The target is the bacterial 16S rRNA (guanine(966)-N(2))-methyltransferase RsmD.

Target sequence: MPPWNERYTVKITGGKERGRKIPVKTASARAPLRPTSAKVKEALFNILGQALKGSRFLDLYAGTGAVGMEALSRGAREAVFVEINKDRCRLIKEISERLGYEGRIRVHRMDARRYLERARQRGETFDQIFIDPPYQSGEIKRILPLISDGLILSEDGIIIIEHSSKITLPEESGNLRKGKTYRYGDTSLTIYRLYQQGGKIK

Starting nanobody, numbered sequentially along its chain: QLQLVESGGGLVQAGGSMRLSCAASRNVSSYTVGWHRQAPGKQRELVAKIMGSLTAYADSVKGRFTISRDNTKNTVYLQMNSLKVEDTAVYYCAAKKGSSTDWYWGQGTQVTVSS

The two are predicted to dock like this:
């Protein structure tokens, strides 16, 4: 018998809320949550460093929202969460209230690709975009073209993709250029940034 | 406080060209500057933006519109070629620093493309 209110804990590992543990219940008839491991989450925020201060963070496949909440604890100004499951969206809002972040988050219950199209069209921009889709290389290949022109990134913006260490992501996609790949066992984090062309010739 | 003033709009026949100008009250080289448009009954949409040396365009205008910047004149331009009736809208210049959600907006300029 599957538990409808399976309990688990969101743990904040750095920043102002370091050490906070938010035990919550979730009910999902579809699939269990797959949270980012503590090791990978710590690595992600070490990579981001001081760039998080005052930033706008997008947690594109938010799940429990643990990554976006960690970004806020570590100095992000605002976090936007995209999650298609209504119960997980409710969970993200509950966690934000427990942490006192309700005025610094936005939760969008929608498909990640549809969200990106809308954000791109409306001129929304982010300093960091975290991508950890539930499906491996297939979803990443569909997402990259949607963000490749950089319309949703700030000039110094960074995309971080969590993926299987067994796959290699493209060296470039439109205006995006692949940076370093960090391997943590079977999981890797790959960085993309906007390509900077030289000065204009007149 | 940054001020933006658009000019260059008006009436043009389909297939024609038009250039919009956005004069800024100070240097905007460190800003992201964009052109947005709003057609009657539709939501405002980003058409083009420029960040440092990078430009990006909405799919509906790629190959037809070009955004450019002259930092010595504090002016950003939108060159619009091969205009279509569906390009009819009020065009707004907007600027922001970094990922701020707070855009500075101009007053808008009407572009009307007649068939």
């Amino acid at each position: 018998m599957p538990p409808w209110n399976e309990r688990y804990t969101v743990k904040i590992t750095g920043g102002k809320e370091r050490g906070r543990k938010i035990p919550v219940k979730t009910a999902s008839a579809r699939a269990p949550l797959r949270p980012t491991s503590a090791k990978v989450k710590e690595a992600l925020f070490n990579i981001l460093g001081q760039a998080l201060k005052g930033s706008r963070f997008l947690d594109l496949y938010a799940g429990t929202g643990a990554v976006g909440m960690e970004a806020l604890s570590r100095g992000a100004r605002e976090a936007v969460f995209v999650e298609i499951n209504k119960d997980r969206c409710r969970l993200i809002k509950e966690i934000s209230e427990r942490l006192g972040y309700e005025g610094r988050i936005r939760v969008h219950r929608m498909d990640a690709r549809r969200y990106l199209e809308r954000a791109r069209q409306r001129g929304e921009t982010f300093d960091q975009i975290f991508i950890d889709p539930p499906y491996q290389s297939g979803e990443i290949k569909r997402i990259l073209p949607l963000i490749s022109d950089g319309l949703i990134l700030s000039e110094d913006g960074i995309i971080i993709i969590e993926h299987s260490s067994k796959i290699t992501l493209p060296e470039e996609s439109g205006n995006l250029r692949k940076g370093k790949t960090y391997r943590y066992g079977d999981t890797s984090l790959t960085i993309y940034r906007l390509y900077q062309q030289g000065g204009k010739i007149k | 406080q940054l001020q933006l003033v658009e000019s260059g709009g008006g009436l043009v026949q389909a297939g024609g060209s038009m250039r919009l100008s956005c004069a800024a009250s100070r240097n905007v080289s460190s800003y992201t500057v964009g052109w947005h448009r709003q057609a009657p009954g539709k939501q405002r949409e980003l058409v083009a933006k420029i960040m440092g040396s990078l430009t990006a365009y909405a799919d509906s205008v790629k190959g037809r519109f070009t955004i450019s910047r002259d930092n010595t004149k504090n002016t950003v331009y939108l060159q619009m070629n091969s205009l279509k009736v569906e390009d009819t809208a009020v065009y707004y210049c907007a600027a922001k620093k970094g990922s701020s959600t707070d855009w500075y907006w101009g007053q808008g300029t009407q572009v009307t493309v007649s068939s």

All structures and binding effects here are model predictions, so experiments might show something different.

## A56L and K97R

Do the binder replacements A56L and K97R reduce its hold on the target? No, the predicted hold becomes firmer. In CDR2, Ala56 rests against target Asp149 and Leu151. The longer leucine leaves Asp149, keeps Leu151 and reaches Gly150, Asn175 and Leu194. Position 97 makes no lasting contact either way, so added hydrophobic contact at 56 is the likelier cause. This variant becomes the template, the design on which further replacements are made.

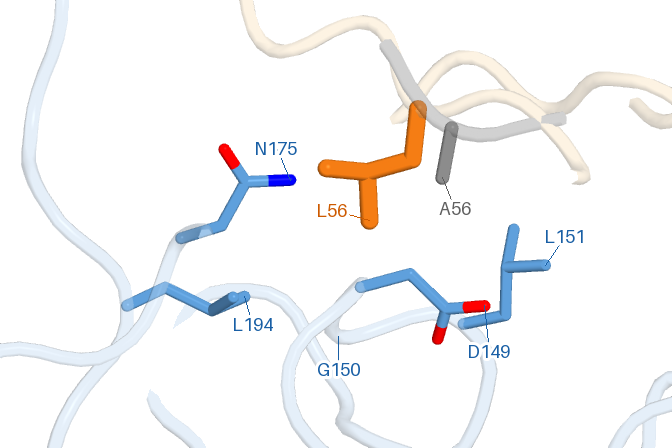
A56L, with the old side chain gray, the new one orange, and target residues including Leu151, Asn175 and Leu194 blue. Throughout, dashed lines are the polar contacts of just the one model drawn; the description keeps to bonds found in a majority of the models.

## S53L, L54I, L56W and G98P

Are S53L, L54I, L56W and G98P deleterious to binding? Yes, severely so in the prediction. The variant cannot be placed reliably on the target. Tryptophan may be too bulky for the site Leu56 occupies, but no single replacement can be blamed.

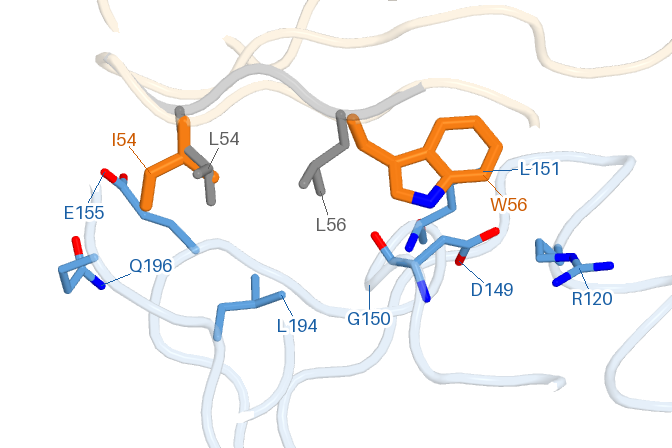
L56W and L54I laid onto the template's pose, near target Leu151, Glu155 and Leu194.

## L56A and S99G

How is binding affected by L56A and S99G? Very negatively, the model predicts. Ala56 no longer reaches target Gly150, Asn175 or Leu194. In CDR3, Ser99 lies against target Arg56 and Thr125 and hydrogen-bonds to Arg77 and Asp127, all of which glycine gives up. Trimming both side chains probably weakens separate parts of the interface.

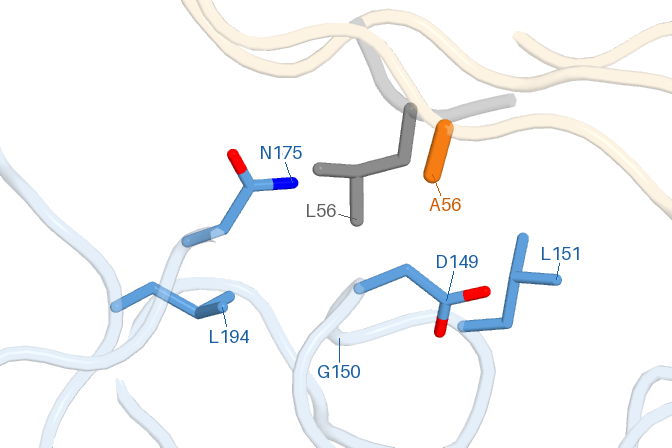
L56A beside target Asp149, Leu151 and Leu194.

## M51W, G98E and T101A

Are M51W, G98E and T101A expected to increase affinity? No, a large decrease is expected. In the template, Met51 meets target Ser154 and Glu155, Gly98 grazes target Thr125, and Thr101 touches target Arg56. The variant has no dependable placement, so contacts cannot explain the loss.

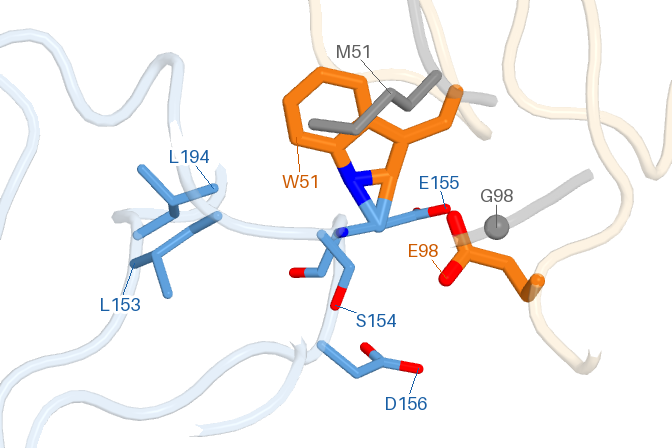
M51W and G98E, with target Ser154, Glu155 and Asp156.

## L56V, G98S and S99G

Is binding gained or reduced with L56V, G98S and S99G? Predicted binding is greatly reduced. No convincing bound arrangement emerges, though shortening Leu56 and removing Ser99's hydroxyl are again plausible causes.

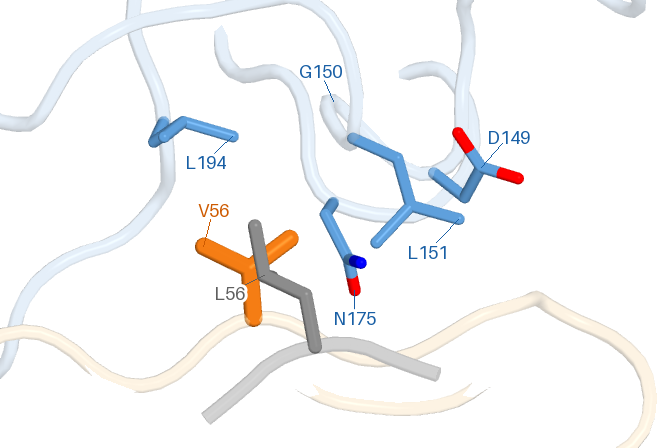
L56V beside target Leu151, Asn175 and Leu194.

## Y31L, G52N and S53N

What do Y31L, G52N and S53N do to the interaction? They tighten it in the model. Gly52 only brushes target Glu155, whereas asparagine settles against it and forms a hydrogen bond, as suits an amide beside an acidic residue. Binder positions 31 and 53 make no persistent contact before or after, though they may contribute indirectly. All three replacements enter the template.

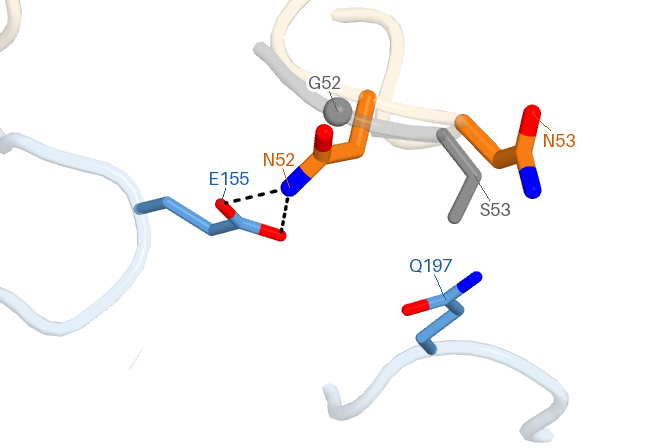
G52N and S53N near target Glu155 and Gln197.

## N52G, T55A, Y57Q and S100Y

Do N52G, T55A, Y57Q and S100Y weaken the binder's hold? No, the computed hold is firmer. Ser100 hardly reaches target Arg77, but tyrosine lies against it, and aromatic rings pair well with arginine's flat, charged group. Binder Trp103 also gains a hydrogen bond to the target's Gly123 backbone.

These gains may outweigh the bonds lost between Asn52 and target Glu155 and between Ser99 and target Arg77. Binder positions 55 and 57 remain peripheral. This variant is now the template.

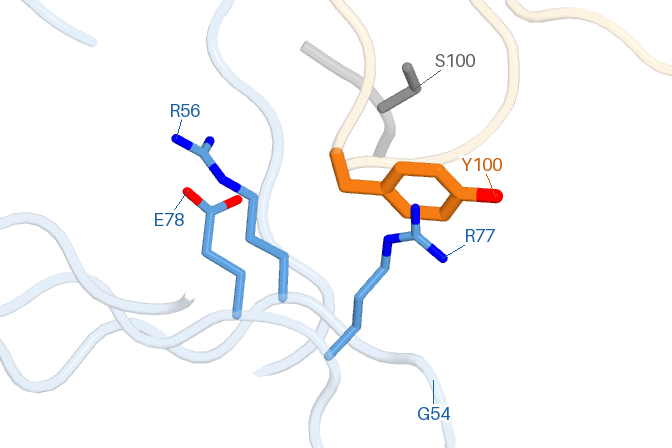
S100Y with target Arg56, Arg77 and Glu78.

## M51Q, L54N and L56F

Are M51Q, L54N and L56F harmful to binding? Yes, the predicted harm is large. Gln51 adds hydrogen bonds to the target backbone at Leu153 and Ser154. However, Asn54 loses leucine's contact with target Leu194, and Phe56 retains only Leu194. The new bonds apparently cannot make up for lost hydrophobic contact.

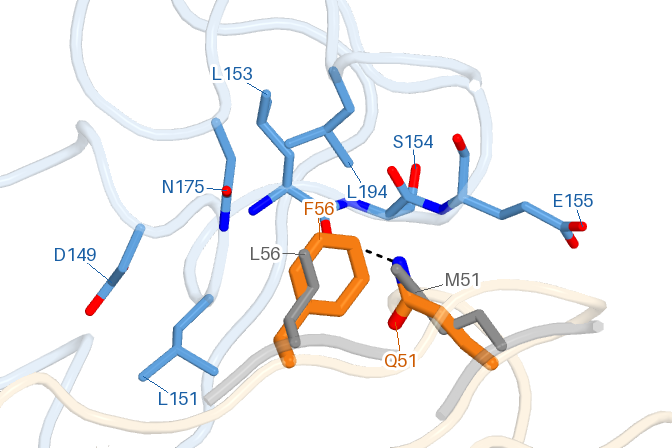
L56F and M51Q near target Leu151, Leu153, Ser154 and Leu194.

## K96W, S99G and Y100S

How does binding respond to K96W, S99G and Y100S? Negatively, by prediction. Gly99 bonds to target Asp127 through its backbone but loses Arg56 and Thr125, while Ser100 largely releases target Arg77. Trp96 remains as marginal as lysine. Binder Leu56 also loses target Asn175 and Leu194, suggesting that CDR3 changes can unsettle CDR2.

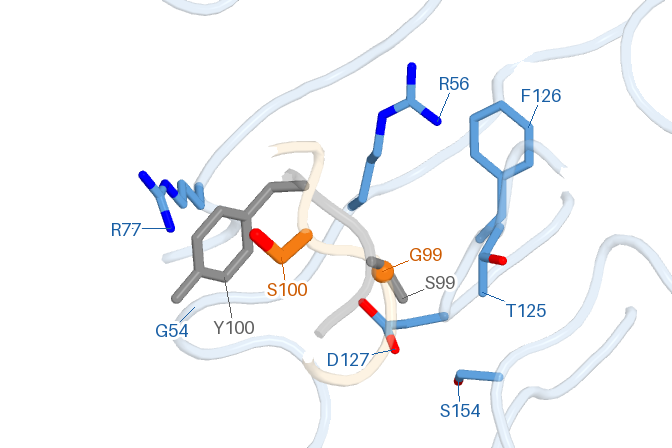
S99G and Y100S with target Arg56, Arg77 and Asp127.

## M51N, L54E, L56S and W103N

Should we expect higher affinity from M51N, L54E, L56S and W103N? No, a steep decrease is expected. The model finds no trustworthy fit. Every replacement makes a hydrophobic contact residue polar, which presumably suits the patch around target Leu151 and Leu194 poorly.

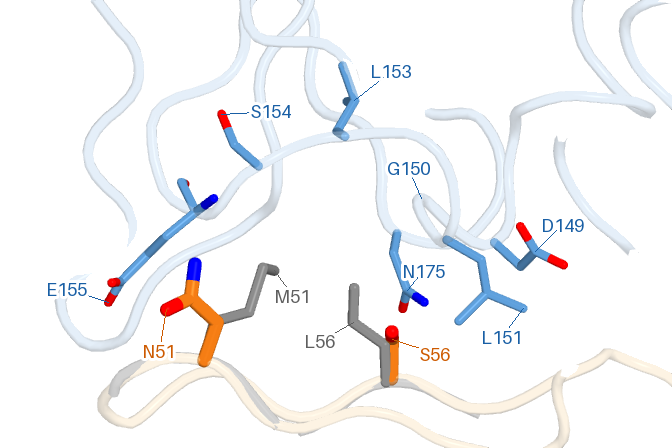
L56S and M51N laid onto the template's pose, near target Leu151, Ser154 and Glu155.

## G52N and Q57P

Is binding gained or lost with G52N and Q57P? Neither; predicted binding is about the same. Asn52 restores the hydrogen bond to target Glu155, while Pro57, like glutamine, only skims the target. Either that bond is worth little or proline offsets it. The template keeps Gly52 and Gln57.

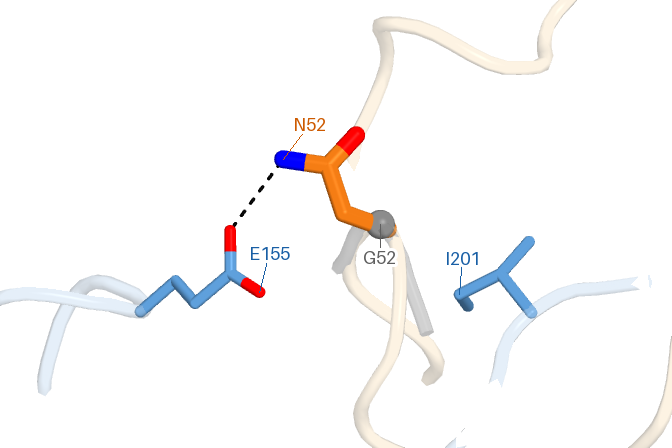
G52N with target Glu155 and Ile201.

## L54I, L56V and S99F

Can you say what L54I, L56V and S99F do to the interaction? They loosen it greatly in the model. Ile54 keeps target Leu194 and adds Glu155, but the shorter Val56 loses target Gly150 and Asn175. Phe99 touches target Asp127 without serine's hydrogen bond, and binder Trp103 loses target Gly123. Bulk at 99 seems a poor substitute for polar pairing.

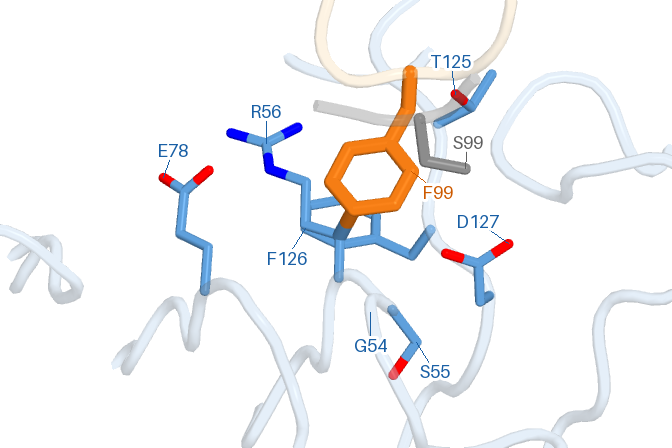
S99F among target Ser55, Arg56, Thr125 and Asp127.

## L54F, L56F, K96Y and Y100N

Do L54F, L56F, K96Y and Y100N lessen the binder's hold? Yes, the predicted hold is reduced. Phe54 adds target Tyr195, but Phe56 trades target Asn175 and Leu194 for Asp149. Asn100 scarcely meets target Arg77, and Tyr96 stays marginal. Again, phenylalanine at 56 fails to bridge target Leu151 and Leu194, which may contribute.

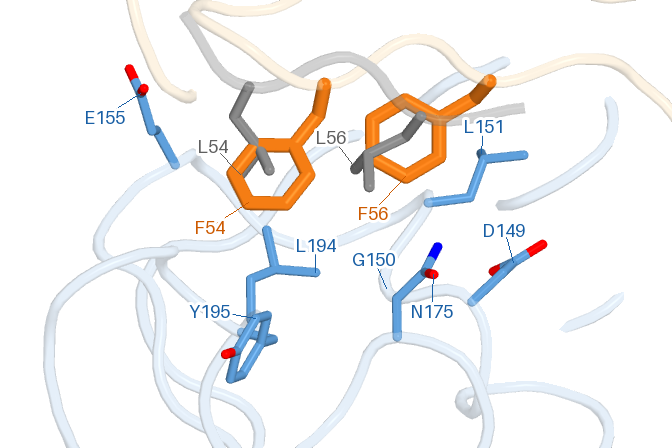
L56F and L54F near target Leu151, Leu194 and Tyr195.

## K49H, Q57K and W103T

Are K49H, Q57K and W103T detrimental to binding? Yes, the model finds them strongly detrimental. Lys49 hydrogen-bonds to the target backbone at Leu151 and Leu153, whereas the shorter histidine merely touches Leu151. Thr103 loses tryptophan's bonds to the target backbone at Arg122 and Gly123. Contacts at binder position 57 hardly change, so the missing bonds are the likelier explanation.

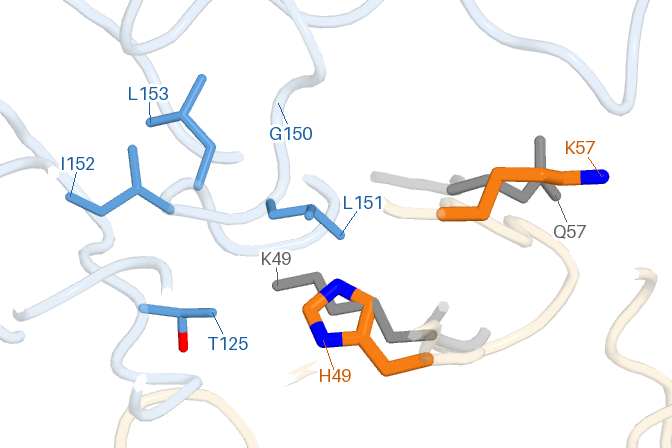
K49H and Q57K with target Gly150, Leu151 and Leu153.

## M51N, L56I, A58S and S99T

How do M51N, L56I, A58S and S99T affect binding? Very negatively, as computed. Thr99 preserves the bond to target Asp127, and Ser58 gains one to target Arg120. Yet Asn51 largely withdraws from target Ser154 and Glu155, and Ile56, branching nearer the backbone than leucine, misses target Gly150 and Asn175. These CDR2 losses probably dominate.

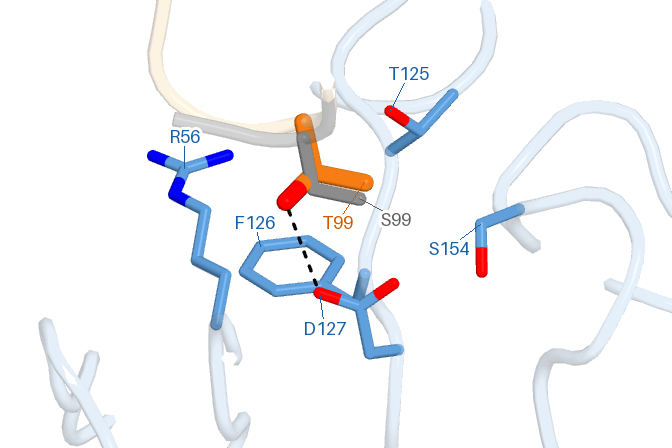
S99T with target Arg56, Thr125, Phe126 and Asp127.

## K96Q, S99D and Y100R

Is affinity expected to rise with K96Q, S99D and Y100R? No, it is expected to fall. Gln96 gains hydrogen bonds to target Gly123 and Thr125, but Asp99 exchanges serine's contacts for a bond from its backbone to target Arg77. Arg100 makes only glancing contact with that arginine. Like charges may interfere, with Asp99 near target Asp127 and Arg100 near target Arg77.

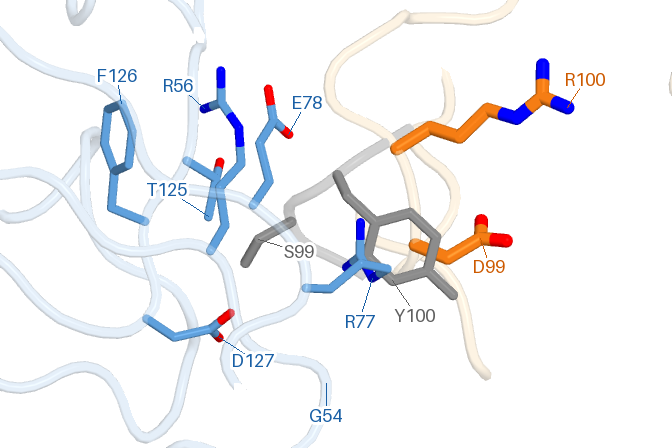
Y100R and S99D with target Arg56, Arg77 and Asp127.

## What the target wants

The best design carries Y31L, S53N, T55A, A56L, Y57Q, K97R and S100Y. It is predicted to bind far better than the starting nanobody, with a confidently modelled interface.

Final sequence: QLQLVESGGGLVQAGGSMRLSCAASRNVSSLTVGWHRQAPGKQRELVAKIMGNLALQADSVKGRFTISRDNTKNTVYLQMNSLKVEDTAVYYCAAKRGSYTDWYWGQGTQVTVSS

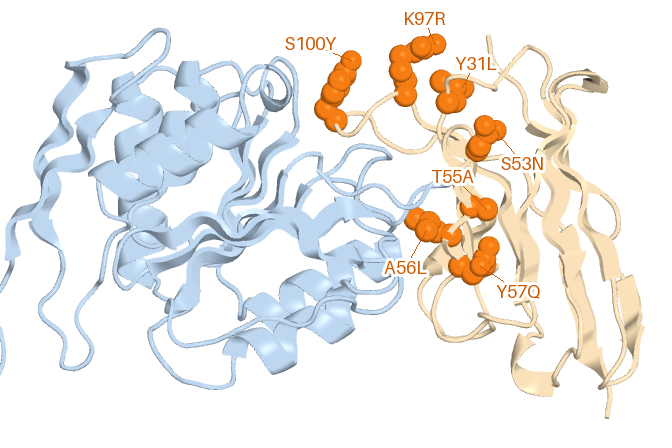
The final complex, with the target pale blue, the binder pale orange and side chains differing from the start as orange spheres.

Because replacements always come in groups, each position's role is an inference. In the binder's CDR2, the predictions favor leucine at 56, bridging target Leu151 and Leu194, with hydrophobic Met51 and Leu54 alongside. They favor Lys49 and Trp103, whose long side chains can donate hydrogen bonds to the target backbone, while framework Leu46 pairs backbone to backbone with target Gln121. In CDR3, they favor a small hydroxyl side chain at 99 for target Asp127 and an aromatic ring at 100 for target Arg77.

They disfavor variants that shrink, enlarge or rebranch Leu56, make its hydrophobic neighbors polar, shorten Lys49 and Trp103, or put glycine, bulk or negative charge at 99. Extra hydrogen bonds elsewhere do not rescue predicted binding in the variants that lose these contacts.